Mutating a minibinder against louse thioredoxin domain-containing protein 17

The binder covers a surface made of two loop stretches and the neighbouring helical region near the target's C-terminus, where charged side chains mingle with hydrophobic ones. The target is thioredoxin domain-containing protein 17 from lice (Phthiraptera), and the binder is an 80-residue helical protein that meets it mainly through helices 2 and 3. All structures and binding effects here are computed, and however reasonable they look, none has been measured.

Target sequence: MVTEVHVDGYDALNELLHSLNPETKLVLYFAGQVNDKGENWCPDCQAAEPIVKEVLEECSKKNFTFIHVSVGSREEWKDPNCKFRTDERFKLTSVPTLIKFHSVERLNDIECQDKENIRMLFEDL

Starting binder: NDADDADDVGLNDEEIVEMVRRMFKTFLTDASIVAPLAVKEGLQAGLSPEEIVAQTQKDLRELARLFKKRLAHKIRRARQ

The predicted pose of the binder on its target:
Amino acid sequence: MVTEVHVDGYDALNELLHSLNPETKLVLYFAGQVNDKGENWCPDCQAAEPIVKEVLEECSKKNFTFIHVSVGSREEWKDPNCKFRTDERFKLTSVPTLIKFHSVERLNDIECQDKENIRMLFEDL
Amino acid sequence: NDADDADDVGLNDEEIVEMVRRMFKTFLTDASIVAPLAVKEGLQAGLSPEEIVAQTQKDLRELARLFKKRLAHKIRRARQ
Repeated sequence: MVTEVHVDGYDALNELLHSLNPETKLVLYFAGQVNDKGENWCPDCQAAEPIVKEVLEECSKKNFTFIHVSVGSREEWKDPNCKFRTDERFKLTSVPTLIKFHSVERLNDIECQDKENIRMLFEDL
Repeated sequence: NDADDADDVGLNDEEIVEMVRRMFKTFLTDASIVAPLAVKEGLQAGLSPEEIVAQTQKDLRELARLFKKRLAHKIRRARQ
């Protein structure tokens, strides 16, 4: 069973990561903020969302935590001092980004839109 | 910004080489994040220089293994 969690912003992500059991298998999905109508300011996030959701639904027998991280507004994301860009654990250059935490495995915005790339990311979880 | 699965199908040789060039640029970007992070974490954990080098090498080998899998997938798809 995959546990899905949503956090908004860098501080909330850090608090969650500090509270989790270090042995918890984690995937982080970084995406733009969604407005009240469910619209993401990021077109690549709009394209990737249904693909990521489809692959997550294929994972009913797997046991990991999937954390949906909002990086905030477009203005917050475009700030070069955005902590998601500067934090060495993340060093984001694009959204969406998938990171298998405690692994070298990550997918950039284009890679997140290929269903097989996401399946490969989840394969060993 | 268009990620249609059909975009990488039926590519000629020149198009395949350019696809691989773009994939390799992404690999280099990933390595530029992975290797310094491995070193930083090793330093914070108090690892010896030899242990830090070994861990960094292990992480880069895994990244290369993953690149190989993605490359195989993309070439197979491009030839469909």

Every mutation is in the binder. Each mutant is made from, and compared with, the working design, meaning the best so far.

Mutant 1. R70L replaces a helix 3 arginine that hydrogen-bonds to the backbone of target R106 and forms a salt bridge with target E111. The mutation is expected to help, and it enters the working design. Leucine rests against target L107 and N117, while binder E62 gains contacts with target S103 and E105. Covering a hydrophobic neighbour is probably worth more here than the lost polar bonds, which must compete with water.

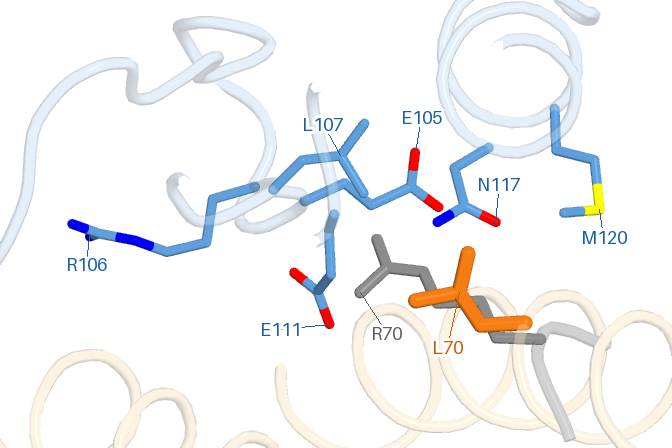
R70L among target R106, L107, E111 and N117, with the old side chain in gray, the new one in orange and target residues in blue. Here and below, any dashes link polar atoms that lie close in one sampled model; the discussion ignores those that don't recur across predictions.

Mutant 2. L63I+L66M+L70G+R77Y alters helix 3, where the three leucines touch target V104, E105 and the L107/N117 pair respectively, and R77 pairs with target D114. The set is expected to hurt badly. No reliable binding arrangement emerges. Glycine removes the side chain covering target L107 and tends to weaken helices, but any of the mutations could contribute.

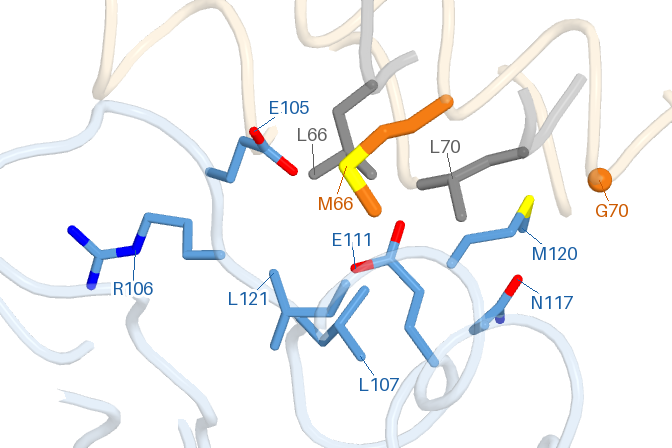
L66M and L70G near target E105, L107, N117 and M120.

Mutant 3. T29Q+K40L changes two helix 2 residues: T29 has no steady contact, and K40 lies against target E88 in a salt bridge. A large loss in predicted binding follows. The complex is too uncertain to read contacts from. Losing the charge pair may matter in this design, though the two mutations are not separated.

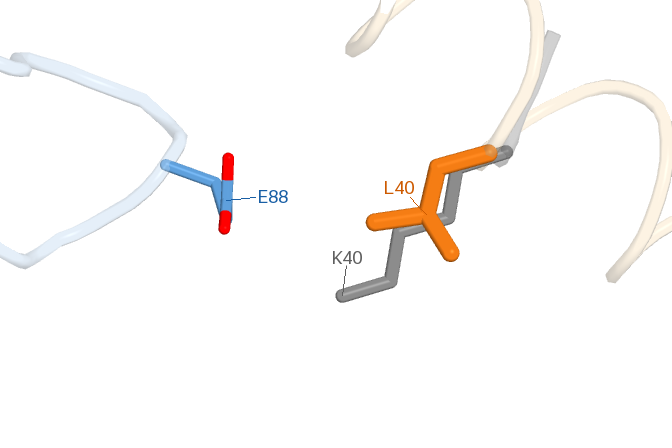
K40L beside target E88.

Mutant 4. H73R replaces a helix 3 histidine that hydrogen-bonds to target D114 and leans on target E116 and M120. This mutation is expected to hurt severely, and the binder finds no dependable placement. Arginine would seem to suit the acidic neighbours, so the contacts offer no explanation.

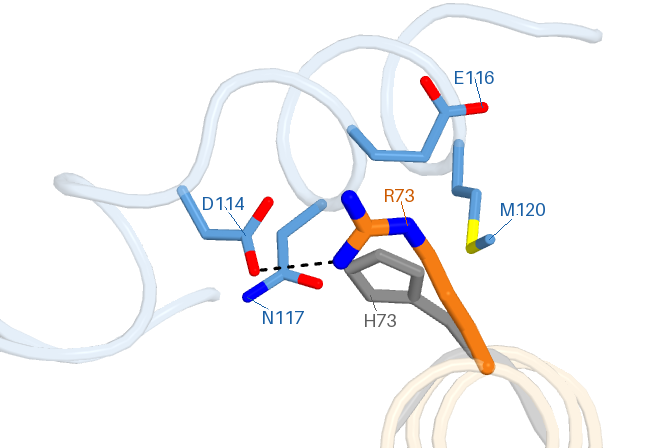
H73R with target D114, E116, N117 and M120.

Mutant 5. T26I+I33L+V34I+R77E involves T26, which grazes target N108 and E111; I33, against target K91; V34, against target V104; and R77, paired with target D114. Together they are expected to hurt greatly. L33 and I34 keep the same partners, and I26 still brushes target N108, but E77 puts a negative charge beside target D114. Binder E62 also loses its hold on target S103 and V104. Turning attraction into repulsion is a plausible cause, though not an isolated one.

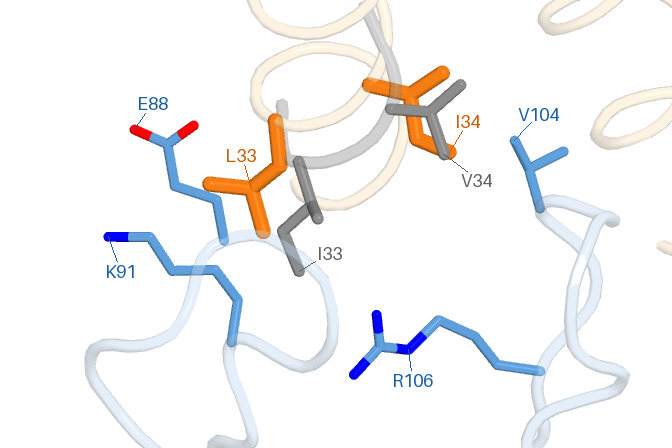
I33L and V34I facing target K91, V104 and R106.

Mutant 6. M23K swaps a methionine with no steady target contact for lysine. The change is expected to hurt. K23 does form a salt bridge with target E111, so the new contact does not account for the result. An exposed charge pair may repay too little for whatever methionine contributes to the binder's own fold.

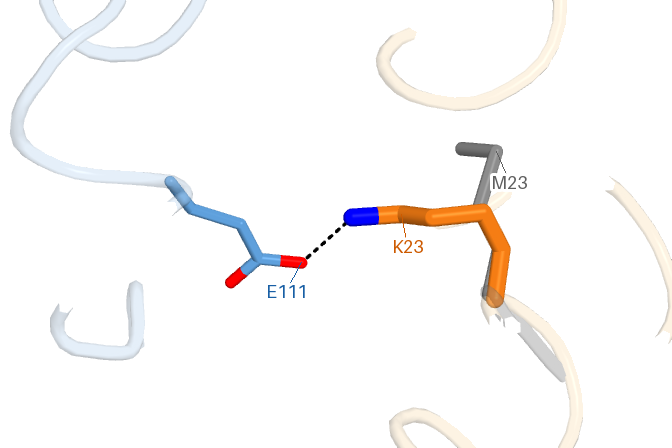
M23K near target E111.

Mutant 7. E62M+K69L+H73N+R77Y runs along helix 3. E62 hydrogen-bonds to target S103, K69 touches target M120 and pairs with target E123, and H73 and R77 both engage target D114. Predicted binding falls sharply, with no trustworthy complex to inspect. Removing positive charges opposite an acidic surface may be part of the reason.

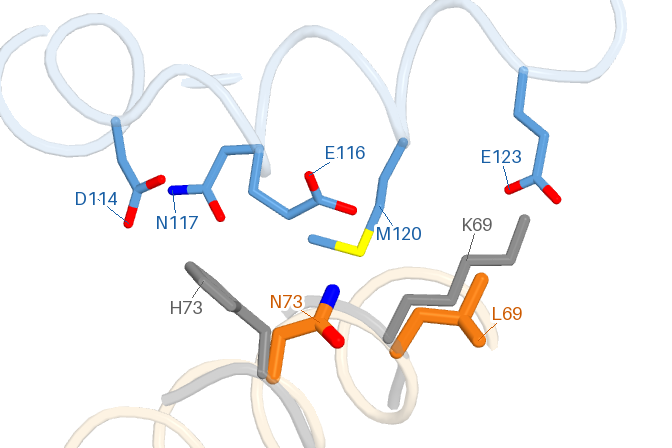
H73N and K69L, laid onto the earlier design's pose, near target D114, E116, M120 and E123.

Mutant 8. K40L+K69R+L70R+H73R replaces the lysines paired with target E88 and E123, the leucine on target L107 and the histidine bonded to target D114. The combination is expected to hurt considerably, and its position on the target is unresolved. It undoes the helpful R70L and includes H73R, which is unfavourable alone in this design, so there is more than one suspect.

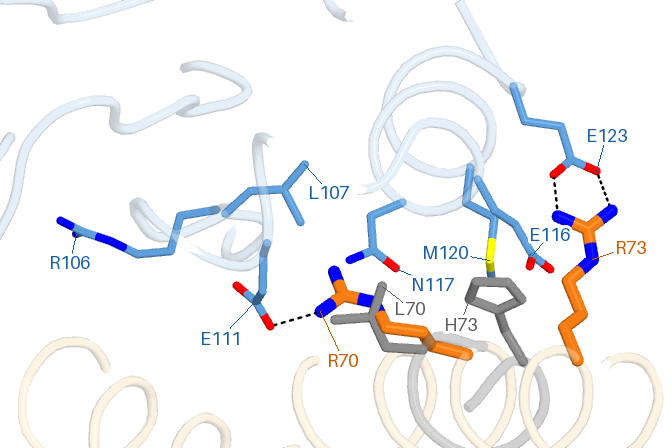
H73R and L70R near target L107, E111, E116 and M120.

Mutant 9. K40R+E62A changes the partner of target E88 and the glutamate that touches target S103, V104 and the like-charged E105. Binding is expected to stay about the same, so the working design stands. Arginine preserves the salt bridge, alanine only skims target V104 and E105, and binder L66 picks up target L121. E62 seems dispensable, perhaps because repulsion offsets its hydrogen bond.

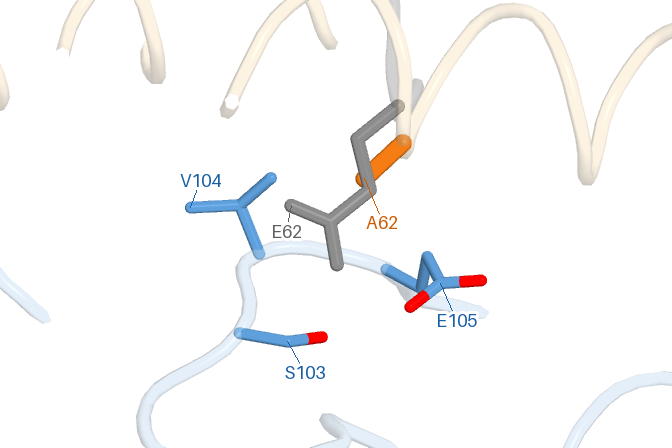
E62A opposite target S103, V104 and E105.

Mutant 10. L66W+H73R changes the leucine resting on target E105 and the histidine beside target D114, E116 and M120. The pair is expected to help, and both mutations are carried forward. Tryptophan spreads across target E105, L107, M120 and L121 and hydrogen-bonds to the backbone of target R106. R73 forms a salt bridge with target D114 and a hydrogen bond with target N117, still touching E116 and M120. Binder K74 also pairs with target D114, while binder E62 loses its bond to target S103. Since H73R alone is unfavourable, the indole probably supplies an anchor that lets arginine settle, although L66W is not tested alone.

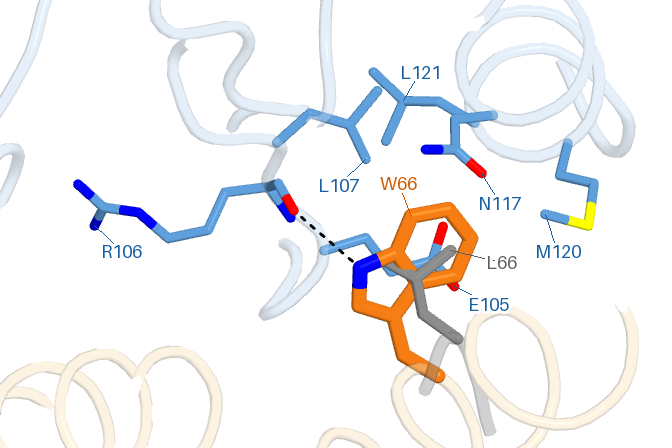
L66W among target E105, R106, L107, M120 and L121.

Mutant 11. A3V enlarges a helix 1 residue that only brushes target Q113. No appreciable change is expected, and the mutation is not kept. Valine makes no steady contact, consistent with a position on the fringe of the interface.

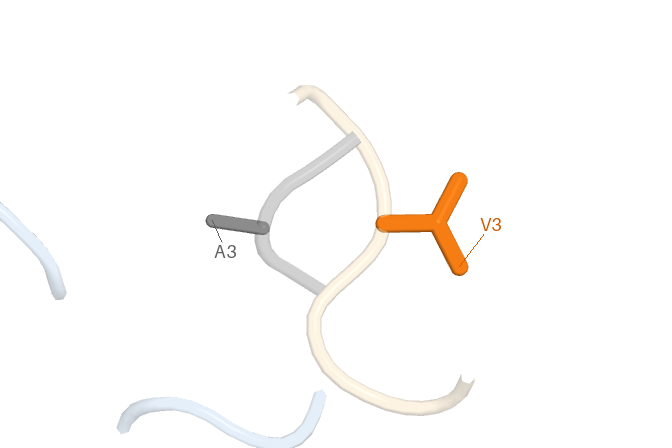
A3V, with the old binder laid onto the new pose and no target residue close enough to draw.

Mutant 12. D4E+D30E lengthens two aspartates, D4 in helix 1 against target I51 and D30 in helix 2 against target R106. These mutations are expected to hurt. E4 has no steady partner, E30 stays on target R106, and the binder shifts. Binder K69 gains target M120, but the links from T26 to target N108, D59 to target V104 and K74 to target D114 disappear. The extra length may disturb the fit despite the unchanged charge.

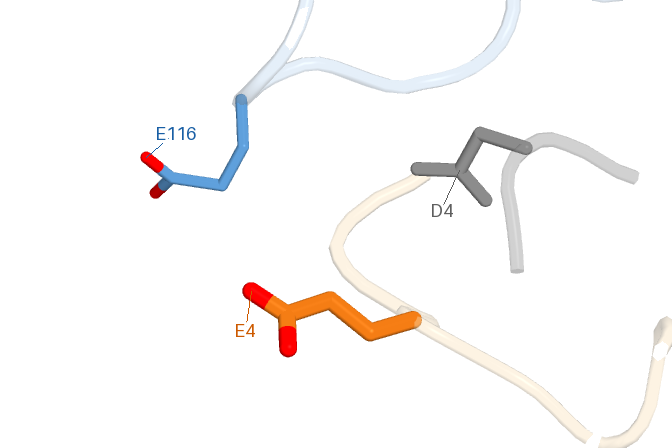
D4E near target E116, with the old binder laid onto the new pose.

Mutant 13. I33A+L63F+L70M+K74V changes residues that touch target K91, V104, L107/N117 and D114, in that order. The predicted harm is large. A33 and F63 keep their partners, M70 reaches target L107, E111 and M120, and V74 loses touch. The binder moves, giving up contacts with target N108 and between D59 and target V104, while binder R77 takes up pairing with target D114. Resizing several side chains at once probably spoils the fit between the surfaces.

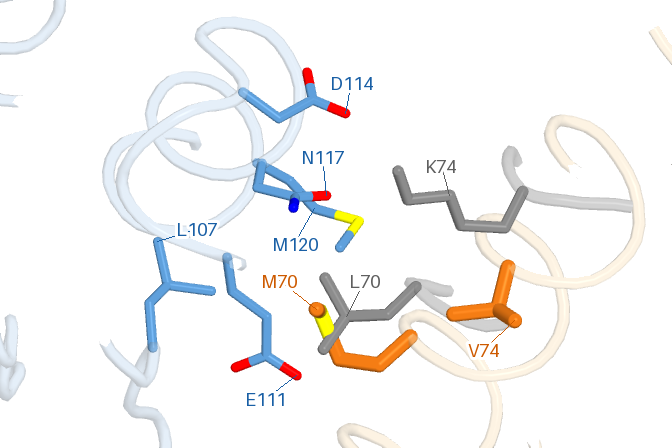
L70M and K74V near target L107, E111, D114 and M120.

Mutant 14. D30E+R73G alters the aspartate on target R106 and the arginine spanning target D114, E116, N117 and M120. The pair is expected to hurt. Glycine makes no steady contact, and E30 keeps target R106 but approaches the like-charged target E111. Binder R77 steps in at target D114 and E116, apparently without making up the loss. D30E also appears in mutant 12, so the missing arginine may not be solely responsible.

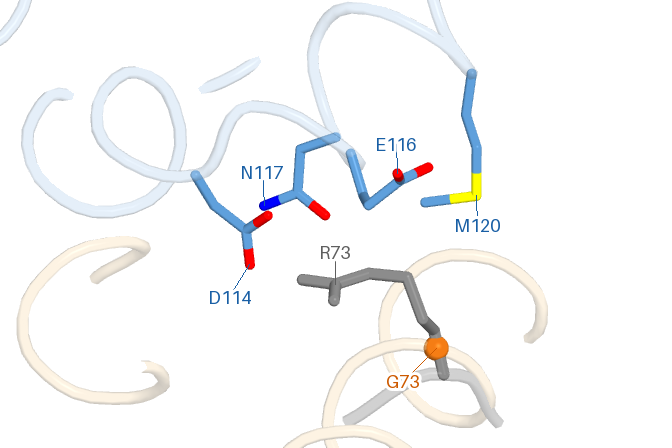
R73G opposite target D114, E116, N117 and M120.

Mutant 15. T26A+D59E+L70E+K74D affects the hydrogen bond to target N108, contacts with target V104 and L107, and a salt bridge to target D114. Binding is expected to suffer heavily, and the model cannot place the binder with confidence. New carboxylates facing hydrophobic L107 and acidic D114 on the target are likely mismatches.

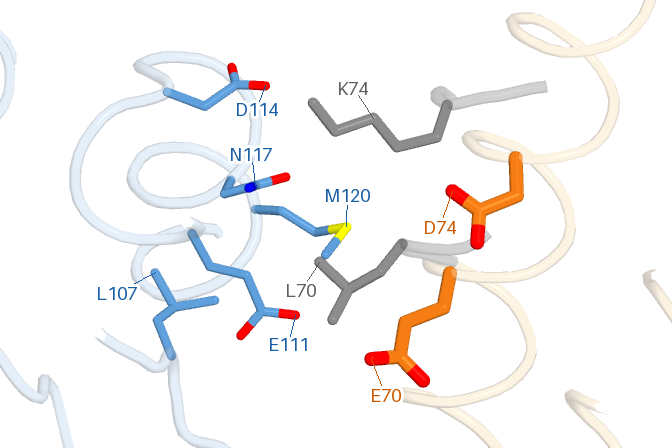
L70E and K74D near target L107, E111 and D114.

Mutant 16. D30N+L63F+L70V+R73K replaces the residues on target R106, V104, L107 and D114, respectively. The set is expected to hurt a great deal. With no convincing complex, the reasons are tentative: valine has less reach than leucine, and lysine keeps arginine's charge without its broad hydrogen-bonding group.

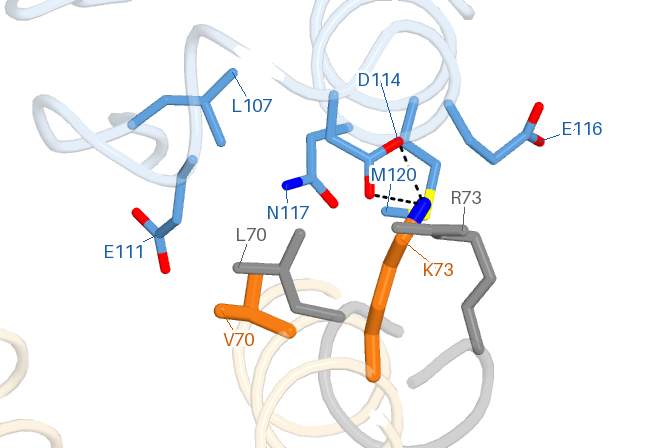
R73K and L70V near target L107, D114, N117 and M120.

Mutant 17. K25A trims a helix 2 lysine with no steady target contact. The predicted effect is neutral, and the working design is unchanged. Alanine makes no steady contact either, so this side chain appears to matter little to the interface.

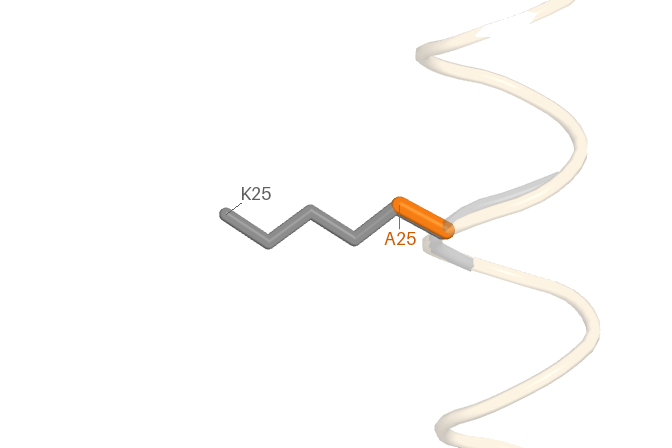
K25A, with no target residue close enough to draw.

Mutant 18. D30Y+L37N+W66V+R73H changes D30 on target R106, L37 on target E88 and R89, W66 over target L107, M120 and L121, and R73 at target D114. A steep drop in binding is expected, and no clear docking arrangement remains. Valine is probably too small to cover the tryptophan's patch, though the other mutations may share the blame.

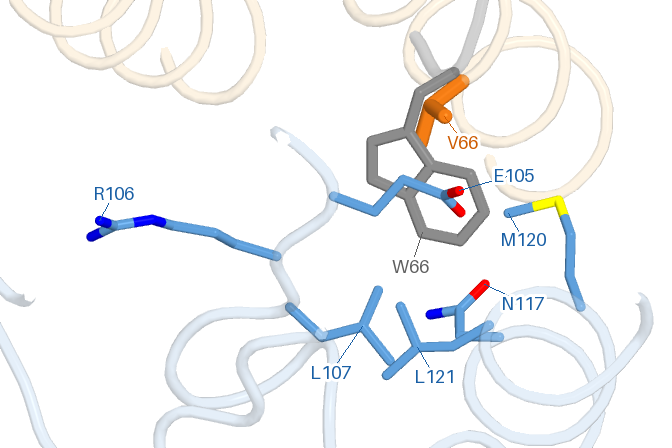
W66V among target E105, L107, M120 and L121.

Mutant 19. T29Q+D30N+S32G+K40L alters helix 2, where T29 grazes target T93, D30 lies on target R106, S32 has no steady contact and K40 pairs with target E88. The set is expected to help and joins the working design. Q29 and G32 make no steady contact, N30 stays on target R106, and L40 touches target E88 without a salt bridge. These contacts do not explain the gain, and no single mutation can be credited. T29Q+K40L is strongly unfavourable in mutant 3, so the added W66 and R73, or the accompanying D30N and S32G, apparently change how it is tolerated.

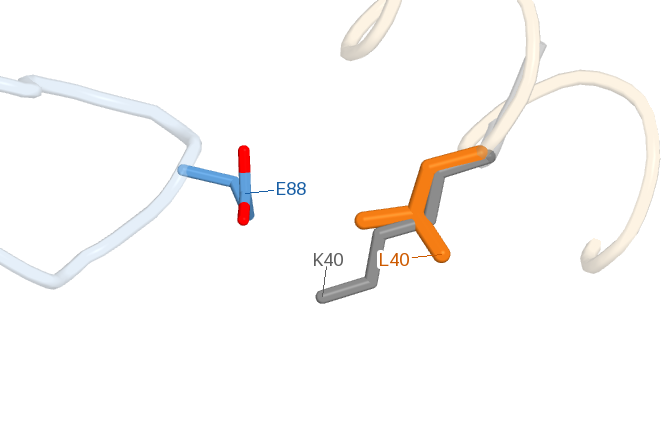
K40L next to target E88.

The best design overall is mutant 19, which carries T29Q+D30N+S32G+K40L+L66W+R70L+H73R. It is predicted to bind far better than the starting binder, and its interface is modelled with confidence.

Final binder: NDADDADDVGLNDEEIVEMVRRMFKTFLQNAGIVAPLAVLEGLQAGLSPEEIVAQTQKDLRELARWFKKLLARKIRRARQ

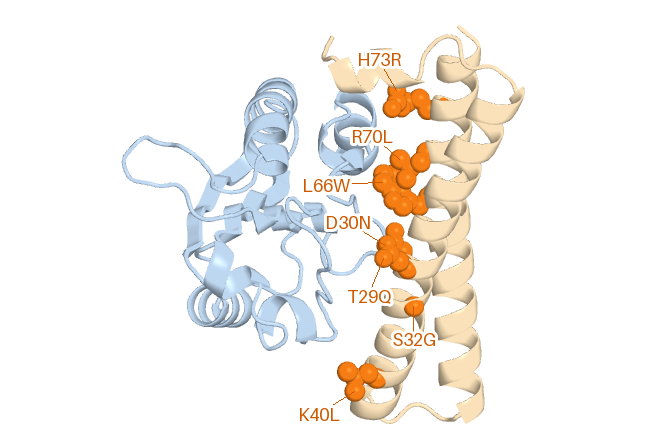
The whole final complex, with the target in pale blue, the binder in pale orange and side chains that differ from the start as orange spheres.

The predictions favor a hydrophobic centre on binder helix 3. Position 66 suits a large aromatic side chain that covers target L107, M120 and L121 and can donate a hydrogen bond to the target's R106 backbone. Position 70 suits leucine against target L107 and N117, the one gain traced to a single mutation. Beside them, positive side chains at 73 and 74 complement target D114, with arginine at 73 favored only in the company of W66.

Around that centre, the favored design holds target V104 with V34, L63 and D59. Along helix 2, it uses T26 to hydrogen-bond to target N108, neutral N30 against target R106, and aliphatic I33, L37 and L40 against target K91, R89 and E88. Binder positions 3, 25 and 62 seem to matter little.

The predictions argue against small or charged residues at 70, shrinking 66, acidic residues at 74 or 77 opposite target D114, and glutamate at 30, although most of this evidence comes from combined mutations. They also give little reason to add a salt bridge for its own sake: the one from position 23 to target E111 accompanies a predicted loss, while giving up those from positions 70 and 40 accompanies predicted gains.